Redesigning a minibinder for an Aminobacter cupin

The target, a quercetin dioxygenase-like cupin family protein from Aminobacter: MQVTAQAKVEIASQILWFGDNLMTIRVPASAGNDQISIIECRMPQGETTPLHVNLCEDEIIHILEGTMCFRVDGRIFLAHAGQTVMAPKGIPHTFRVDSADGATCLIVTQGGDFEQMIRQMSVPAPSATLPPKAERTPETAKRFFEICAKNNIQVIGAPLP

The starting minibinder, 63 residues long: MNKYKVLSKLLGEHYEEIFENGLNEAMDELEEFFEEIADEVSEEELYELLLEKFEEIKRRRKQ

Predicted complex (target, then binder):
Amino acid sequence: MQVTAQAKVEIASQILWFGDNLMTIRVPASAGNDQISIIECRMPQGETTPLHVNLCEDEIIHILEGTMCFRVDGRIFLAHAGQTVMAPKGIPHTFRVDSADGATCLIVTQGGDFEQMIRQMSVPAPSATLPPKAERTPETAKRFFEICAKNNIQVIGAPLP
Amino acid sequence: MNKYKVLSKLLGEHYEEIFENGLNEAMDELEEFFEEIADEVSEEELYELLLEKFEEIKRRRKQ
């Protein structure tokens, strides 16, 4: 029997603080040959992203807990636990966490760009808890734009209000 | 070239004004303008038109 890089591996979940969010990398893009990445995102109420476009990856968002408001291709709608939202590559999208207790979702991508952006922007989480409120400065915003761009993510507009 | 890169570049170059001066509504107006014209002009023309629009928005908001 040949033991290779494809041998079954028990993947230890990495936990990261990304801005105000707790990110748990459930399946790293490096785990398989097709670069599928699954990241669990736990987010506080009001968490949002700037409007952006993933140039090279579809982004699938499956909601585990809470309610999130999405804008995808200009259409605004709510999604609840158990529902799945597709943001295809090349399509502008953003979201906001509306539920009072925050939200948790899985983000599934292929290609490694989103995961790499998260890893580059994050620090290791000391525990599986939400981080303290992150400082927002012109310098942190500039760094966010640059790291997104390096990972084929184009920030093109404001978050949901 | 993907014309979203043009818009993103302009926004990144002006990040200080966007975040320090509360220009989120300006970003929305600029994105709407982008959608109106992006397919009608070259990338070089697009950048210049977006920049002119951004400066117009800033002037209007200072009044």
């Amino acid at each position: 029997m040949q033991v290779t890089a494809q041998a079954k591996v028990e993947i230890a979940s990495q936990i990261l603080w990304f801005g105000d969010n707790l990110m748990t990398i459930r399946v790293p893009a490096s785990a398989g040959n097709d670069q599928i990445s699954i990241i669990e995102c736990r987010m506080p109420q009001g968490e949002t992203t700037p409007l952006h476009v993933n140039l090279c990856e579809d982004e699938i968002i499956h909601i585990l807990e809470g309610t999130m408001c999405f804008r995808v291709d200009g259409r605004i709608f709510l999604a609840h636990a158990g529902q799945t939202v597709m943001a295809p590559k090349g399509i502008p999208h953003t979201f906001r966490v509306d539920s009072a207790d925050g939200a948790t979702c899985l983000i599934v991508t292929q290609g490694g760009d989103f995961e790499q952006m998260i890893r580059q922007m994050s620090v290791p989480a000391p525990s599986a808890t939400l981080p303290p409120k992150a400082e927002r400065t012109p310098e942190t915003a500039k760094r966010f734009f640059e790291i997104c761009a390096k990972n084929n993510i184009q920030v093109i507009g404001a978050p949901l209000p | 070239m993907n014309k979203y890169k043009v818009l993103s570049k302009l926004l990144g170059e002006h990040y200080e004004e966007i975040f320090e001066n509360g220009l989120n509504e300006a970003m929305d107006e600029l994105e709407e303008f982008f959608e109106e014209i992006a397919d009608e002009v070259s990338e070089e023309e697009l950048y210049e038109l977006l920049l002119e629009k951004f400066e117009e928005i800033k002037r209007r908001r200072k009044q």

The site centres on a target strand running from Gln154 to Gly157. Around it lie Leu51, Val53 and Arg71 in strands, Leu55, Pro92 and Ala158 in loops, and a helix carrying Pro138, Lys142 and Phe145. The binder covers this largely nonpolar surface with its first two helices.

All structures and binding effects here are computed predictions, not laboratory measurements. Each variant changes the working design, the best binder so far, and is compared with it. Residues named with numbers below 50 are the binder's, and the rest are the target's.

1. Q: Asn2, in the opening loop, grazes the target's Leu55, while Lys5 in helix 1 rests on Leu55 and Gln154. What do N2Q and K5R do?

A: Predicted binding stays about the same. Arg5 adds a hydrogen bond to Asn152, but Gln2 finds no lasting partner, and some packing on the target's helix is lost.

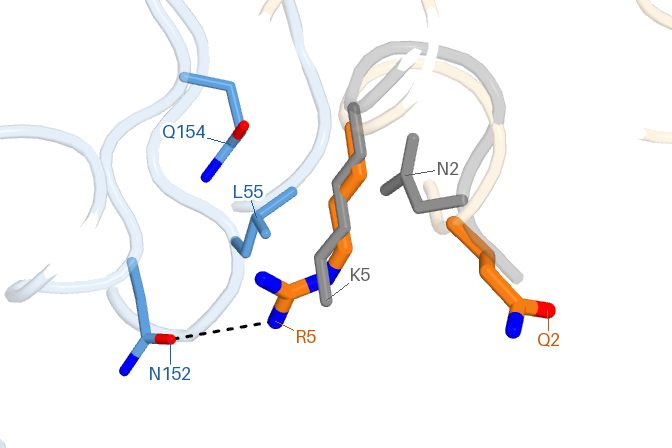
K5R and N2Q, with old side chains gray, new ones orange, and the target's Leu55, Asn152 and Gln154 blue. These views use one predicted model apiece and draw its polar contacts as dashes; the text follows the consensus of the predictions, so the two can differ.

2. Q: Glu20 in helix 1 lies against Pro138, and Asp28 in helix 2 brushes Ala158. How do E20N and D28H fare?

A: They make little difference to predicted binding. Asn20 eases off Pro138 as His28 settles onto Ala158, possibly an even trade.

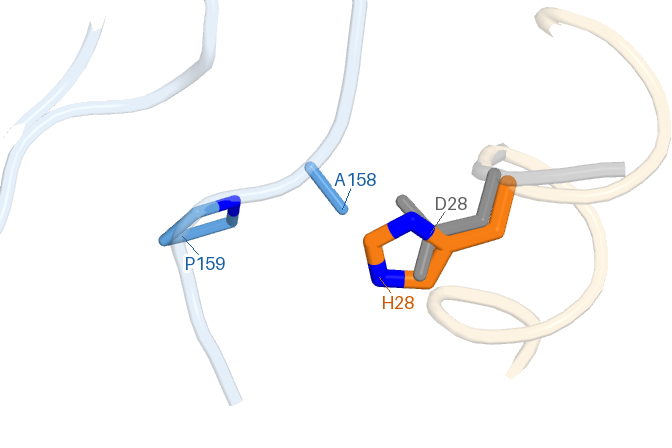
D28H beside the target's Ala158 and Pro159.

3. Q: Lys5 touches Leu55 and Gln154, and Ser8, a turn along helix 1, hydrogen-bonds to Gln154 and the Val155 backbone. What about K5E with S8N?

A: The pair is predicted to weaken binding greatly, and the binder cannot be placed reliably. Asparagine may be too long to reproduce serine's hydrogen bonds, though the charge reversal could also contribute.

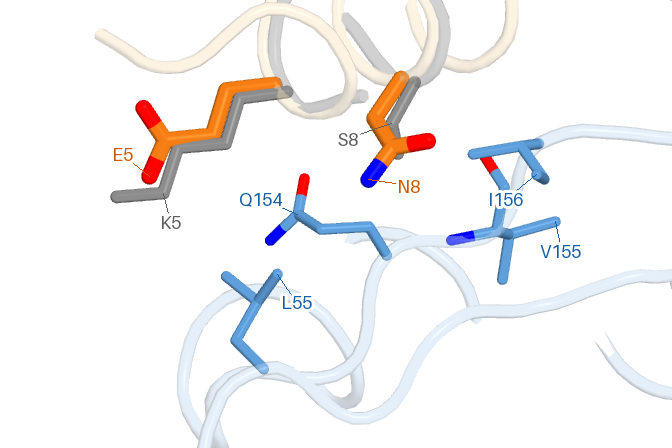
S8N and K5E laid onto the earlier pose, with the target's Leu55, Gln154 and Val155.

4. Q: Lys5 sits on Leu55 and Gln154, while Glu31 in helix 2 meets Leu51 and forms a salt bridge with Arg71. What follows from K5I and E31G?

A: Modelled binding holds level. Ile5 keeps the same partners and Gly31 has none, so the salt bridge seems dispensable, unless isoleucine offsets its loss.

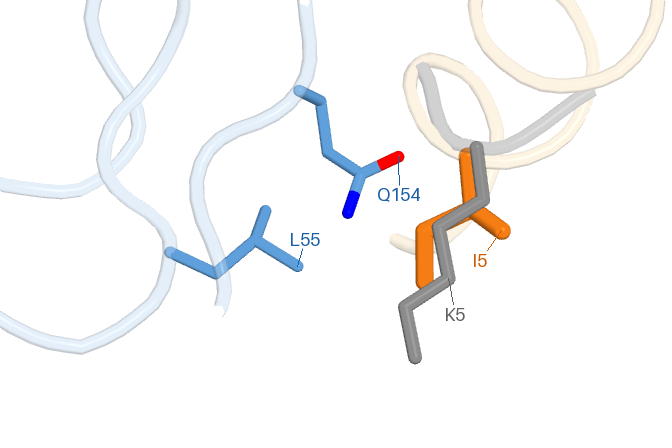
K5I with the target's Leu55 and Gln154.

5. Q: Phe19 in helix 1 leans on Ala141 and Phe145, and Asn24 in helix 2 on Ala158. Do F19W and N24V matter?

A: Hardly, for predicted binding. The larger ring lies against Arg136, Thr137 and Pro138 instead, while Val24 only skims Ala158. Tyr15 and Glu20 also lose packing, so gains and losses may cancel.

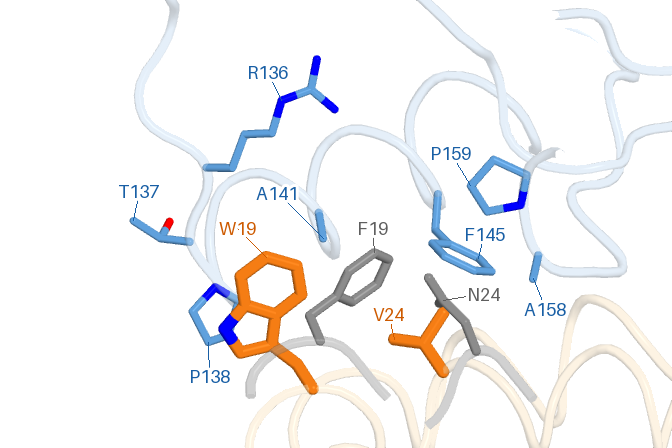
F19W and N24V with the target's Arg136, Pro138, Phe145 and Ala158.

6. Q: Asn2 scarcely reaches Leu55, and Lys5 contacts Leu55 and Gln154. What happens with N2F and K5R?

A: No real change in binding is predicted. Arg5 keeps lysine's partners, and Phe2 apparently sits too far out to use its ring.

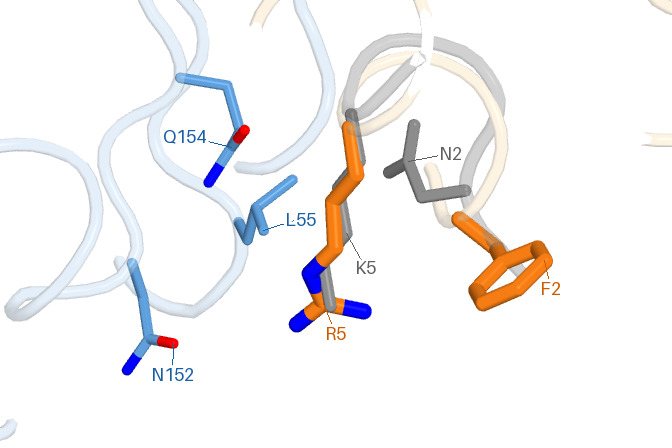
K5R and N2F with the target's Leu55, Asn152 and Gln154.

7. Q: Leu7 in helix 1 touches Ile156, and Glu31 engages Leu51 and Arg71. How do L7I and E31Y compare?

A: They are predicted to strengthen binding, and both enter the working design. Ile7 stays on Ile156, while Tyr31 gives up the salt bridge and spans Leu51 and Ile156. A ring plausibly suits this nonpolar patch, but neither change is tested alone.

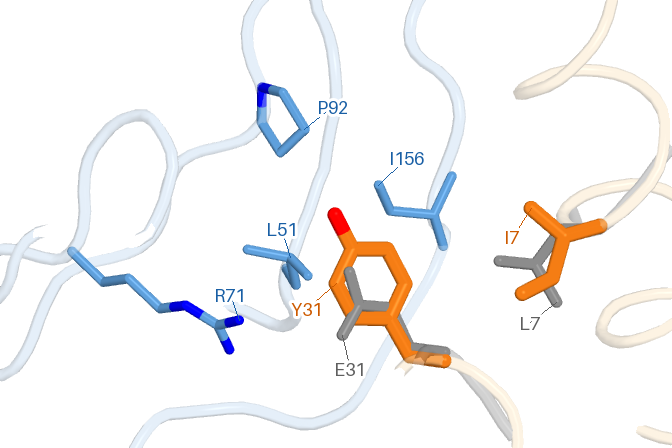
E31Y and L7I with the target's Leu51, Arg71 and Ile156.

8. Q: Lys5 still rests on Leu55 and Gln154, and Asp28 just reaches Ala158. What do K5Q and D28T bring?

A: This variant is predicted to strengthen binding and becomes the working design. Both positions keep their partners, and Glu16 now meets the target's Lys142. The contacts offer no clear explanation.

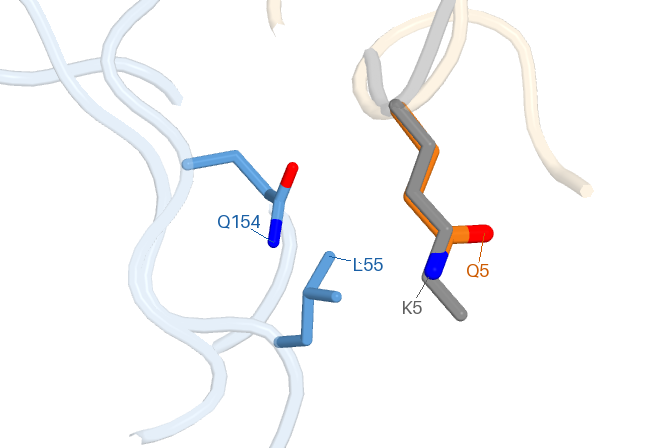
K5Q beside the target's Leu55 and Gln154.

9. Q: Gln5 contacts Leu55 and Gln154, and Tyr31 covers Leu51 and Ile156. What is the effect of Q5R and Y31H?

A: Together they are predicted to weaken binding. His31 keeps its partners and hydrogen-bonds to the Ile156 backbone, but Arg5 loses Gln154 and Glu16 leaves Lys142. Lost packing, or the smaller and more polar ring, may outweigh the new bond.

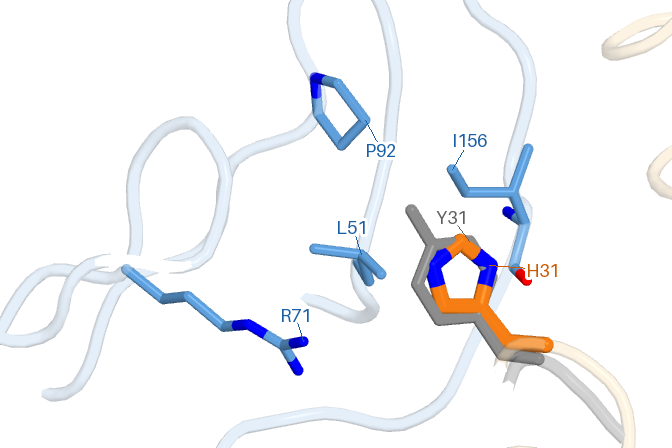
Y31H with the target's Leu51, Arg71 and Ile156.

10. Q: Gln5 lies on Leu55 and Gln154, and Leu11 in helix 1 bridges Phe145 and Ile156. What about Q5L and L11S?

A: Binding is predicted to weaken sharply, with no trustworthy placement of the binder. Position 5 accepted isoleucine earlier, so suspicion falls on Ser11, which is small and polar for such greasy neighbours.

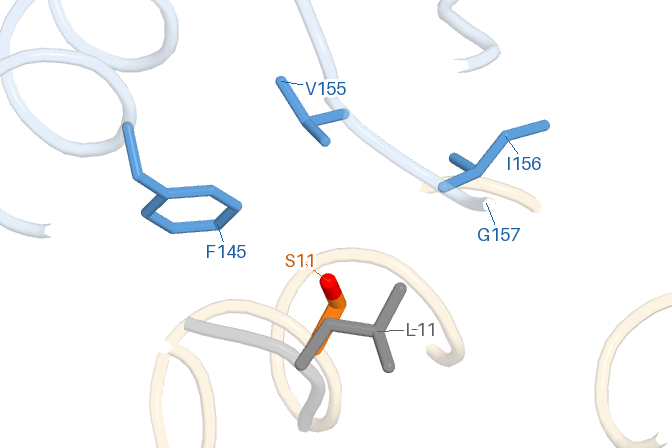
L11S with the target's Phe145 and Ile156.

11. Q: Tyr15 in helix 1 now rests on Ala141 and Phe145, and Asn24 on Ala158. How do Y15F and N24W perform?

A: They are predicted to weaken binding. Phe15 keeps the same partners and Trp24 adds Pro159, so the contacts do not account for the decline.

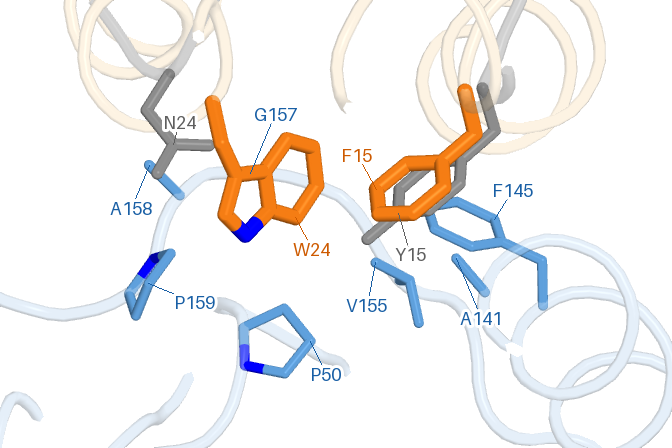
Y15F and N24W with the target's Ala141, Phe145, Ala158 and Pro159.

12. Q: Gly12 in helix 1 grazes Phe145, and Leu23, in a loop, has no lasting target contact. What comes of G12S and L23A?

A: The changes are predicted to strengthen binding and are kept. Ser12 only brushes Lys142, Phe145 and Glu146, but Tyr15 gains Pro138, Asn24 gains Pro159 and Met27 gains Phe145, while Glu16 and Phe19 shed contacts. The helices may be settling into a closer fit.

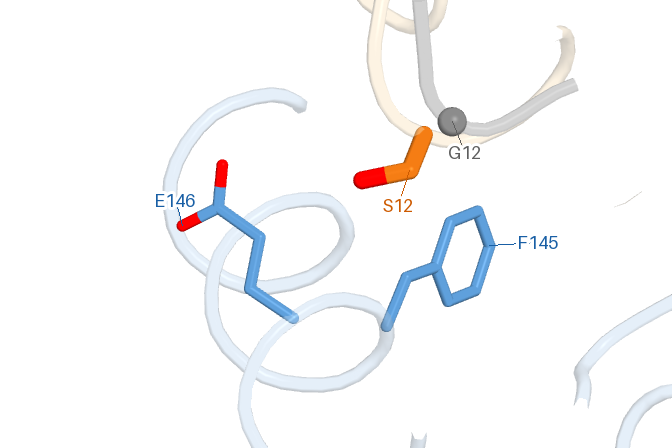
G12S beside the target's Phe145 and Glu146.

13. Q: Leu11 now leans on Ile156, and Met27 in helix 2 on Phe145, Gly157 and Ala158. What do L11E and M27F do?

A: Predicted binding weakens drastically, and no dependable bound arrangement emerges. Burying a charge at position 11 is probably costly, and a rigid ring may not fit where flexible methionine does.

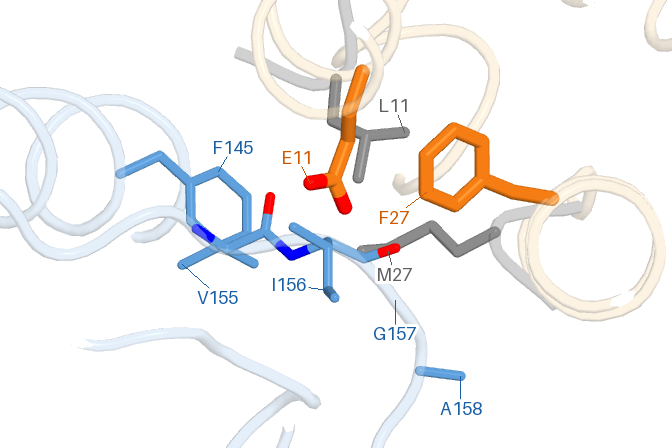
L11E and M27F with the target's Phe145, Ile156, Gly157 and Ala158.

14. Q: Ser8 hydrogen-bonds to Gln154 and the Val155 backbone, while Glu13 in helix 1 skims Lys142. What happens with S8N and E13W?

A: This variant is predicted to weaken binding greatly. The binder shifts, Asn8 merely grazes Ala149 and Gln154, and Trp13 has no stable partner. Both variants containing S8N fall steeply, which points to serine's hydrogen bonds as an anchor.

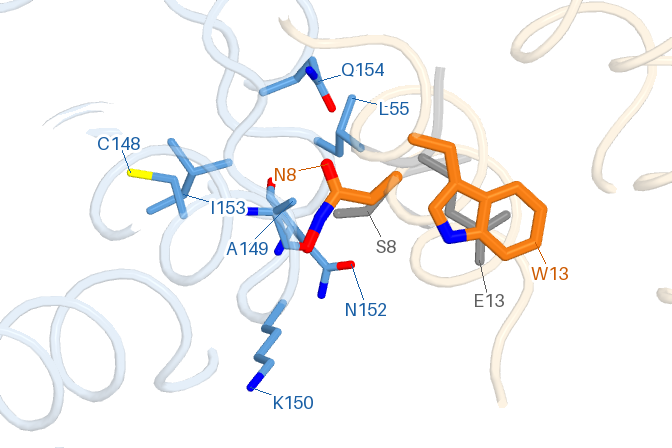
S8N and E13W, with the old binder laid onto the new pose, near the target's Ala149 and Gln154.

15. Q: Glu16 in helix 1 sits near the like-charged Glu139, and the loop residue Asn21 has no regular target partner. Do E16D and N21L alter things?

A: Predicted binding is essentially unchanged. Asp16 forms a salt bridge with Lys142, which Tyr15 also reaches, but Met27 loses Phe145 and Leu21 stays unengaged. Exposed salt bridges often add little because water competes for the charges.

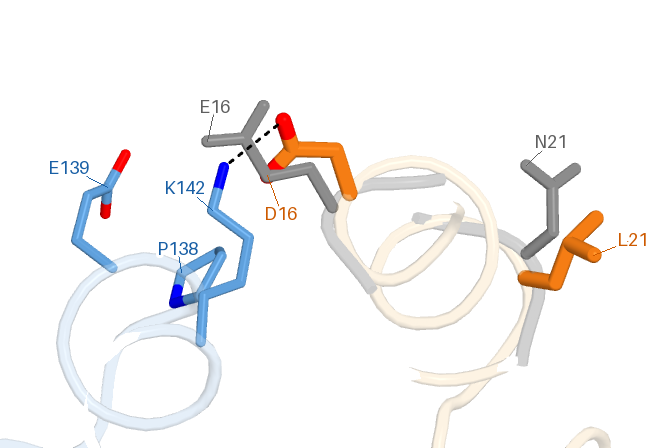
E16D and N21L with the target's Pro138, Glu139 and Lys142.

16. Q: Leu11 touches Ile156, and Glu43 in helix 3 is off the interface. How do L11I and E43A fare?

A: They are predicted to strengthen binding and join the working design. Ile11 reaches both Phe145 and Ile156, although Met27 lets go of Phe145. Ala43 remains out of contact, making isoleucine's shape the likelier, though unproven, cause.

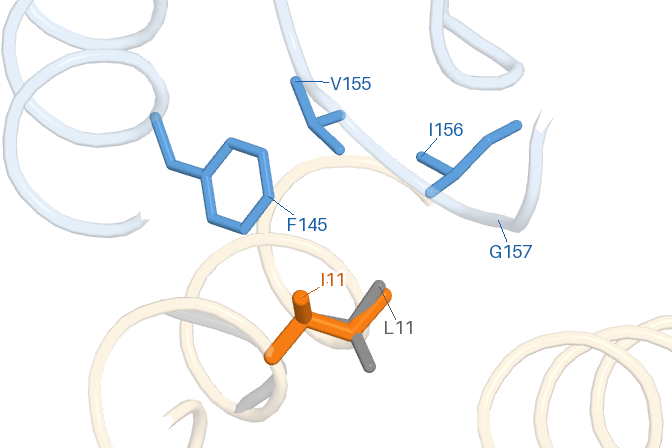
L11I with the target's Phe145 and Ile156.

17. Q: Neither His14 in helix 1 nor Ala26 in helix 2 consistently touches the target. What about H14N and A26V?

A: Computed binding stays level, probably because the new side chains do not engage the target either.

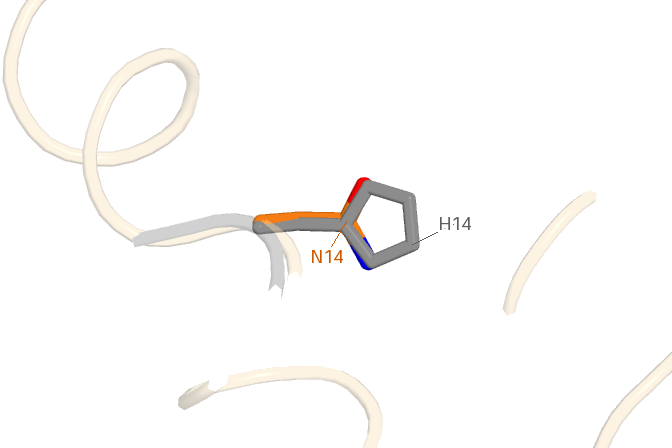
H14N, with no target residue near enough to draw.

The best design overall is variant 16: MNKYQVISKLISEHYEEIFENGANEAMTELYEFFEEIADEVSAEELYELLLEKFEEIKRRRKQ

It carries K5Q, L7I, L11I, G12S, L23A, D28T, E31Y and E43A, which together are predicted to strengthen binding greatly over the start. Its interface is modelled with confidence.

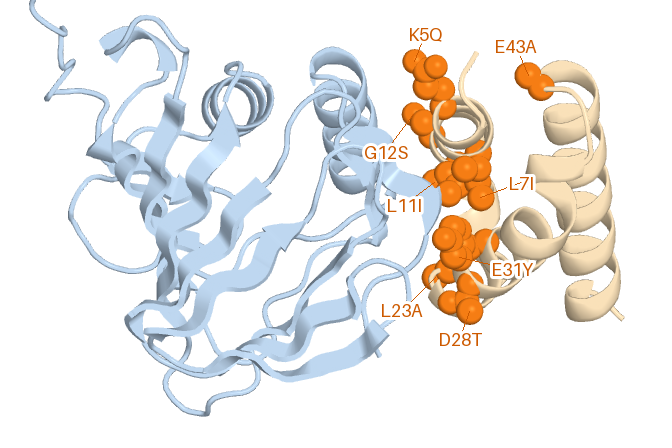
The final complex, with the target pale blue, the binder pale orange and changed side chains as orange spheres.

The predictions favor a binder that surrounds the target's Ile156 with nonpolar and aromatic side chains: isoleucine at positions 7 and 11, and tyrosine at 31 and at the unvaried position 4. They also favor a small hydrogen-bonding serine at 8, facing Gln154 and the Val155 backbone. Tyr15 and Phe19 cover the target's helix, while Asn24 and Met27 lie along Gly157 to Pro159. Position 5 accepts several side chains, with glutamine in the best design, and the small Ser12 and Ala23 are favored as a pair.

The changes to avoid, each seen only alongside another, appear to be polar or charged residues at 11, asparagine at 8, and possibly bulky rings at 24 or 27. In these models, an added hydrogen bond or salt bridge does not guarantee a gain, and the fit around the target's Phe145 and Ile156 seems to count for more.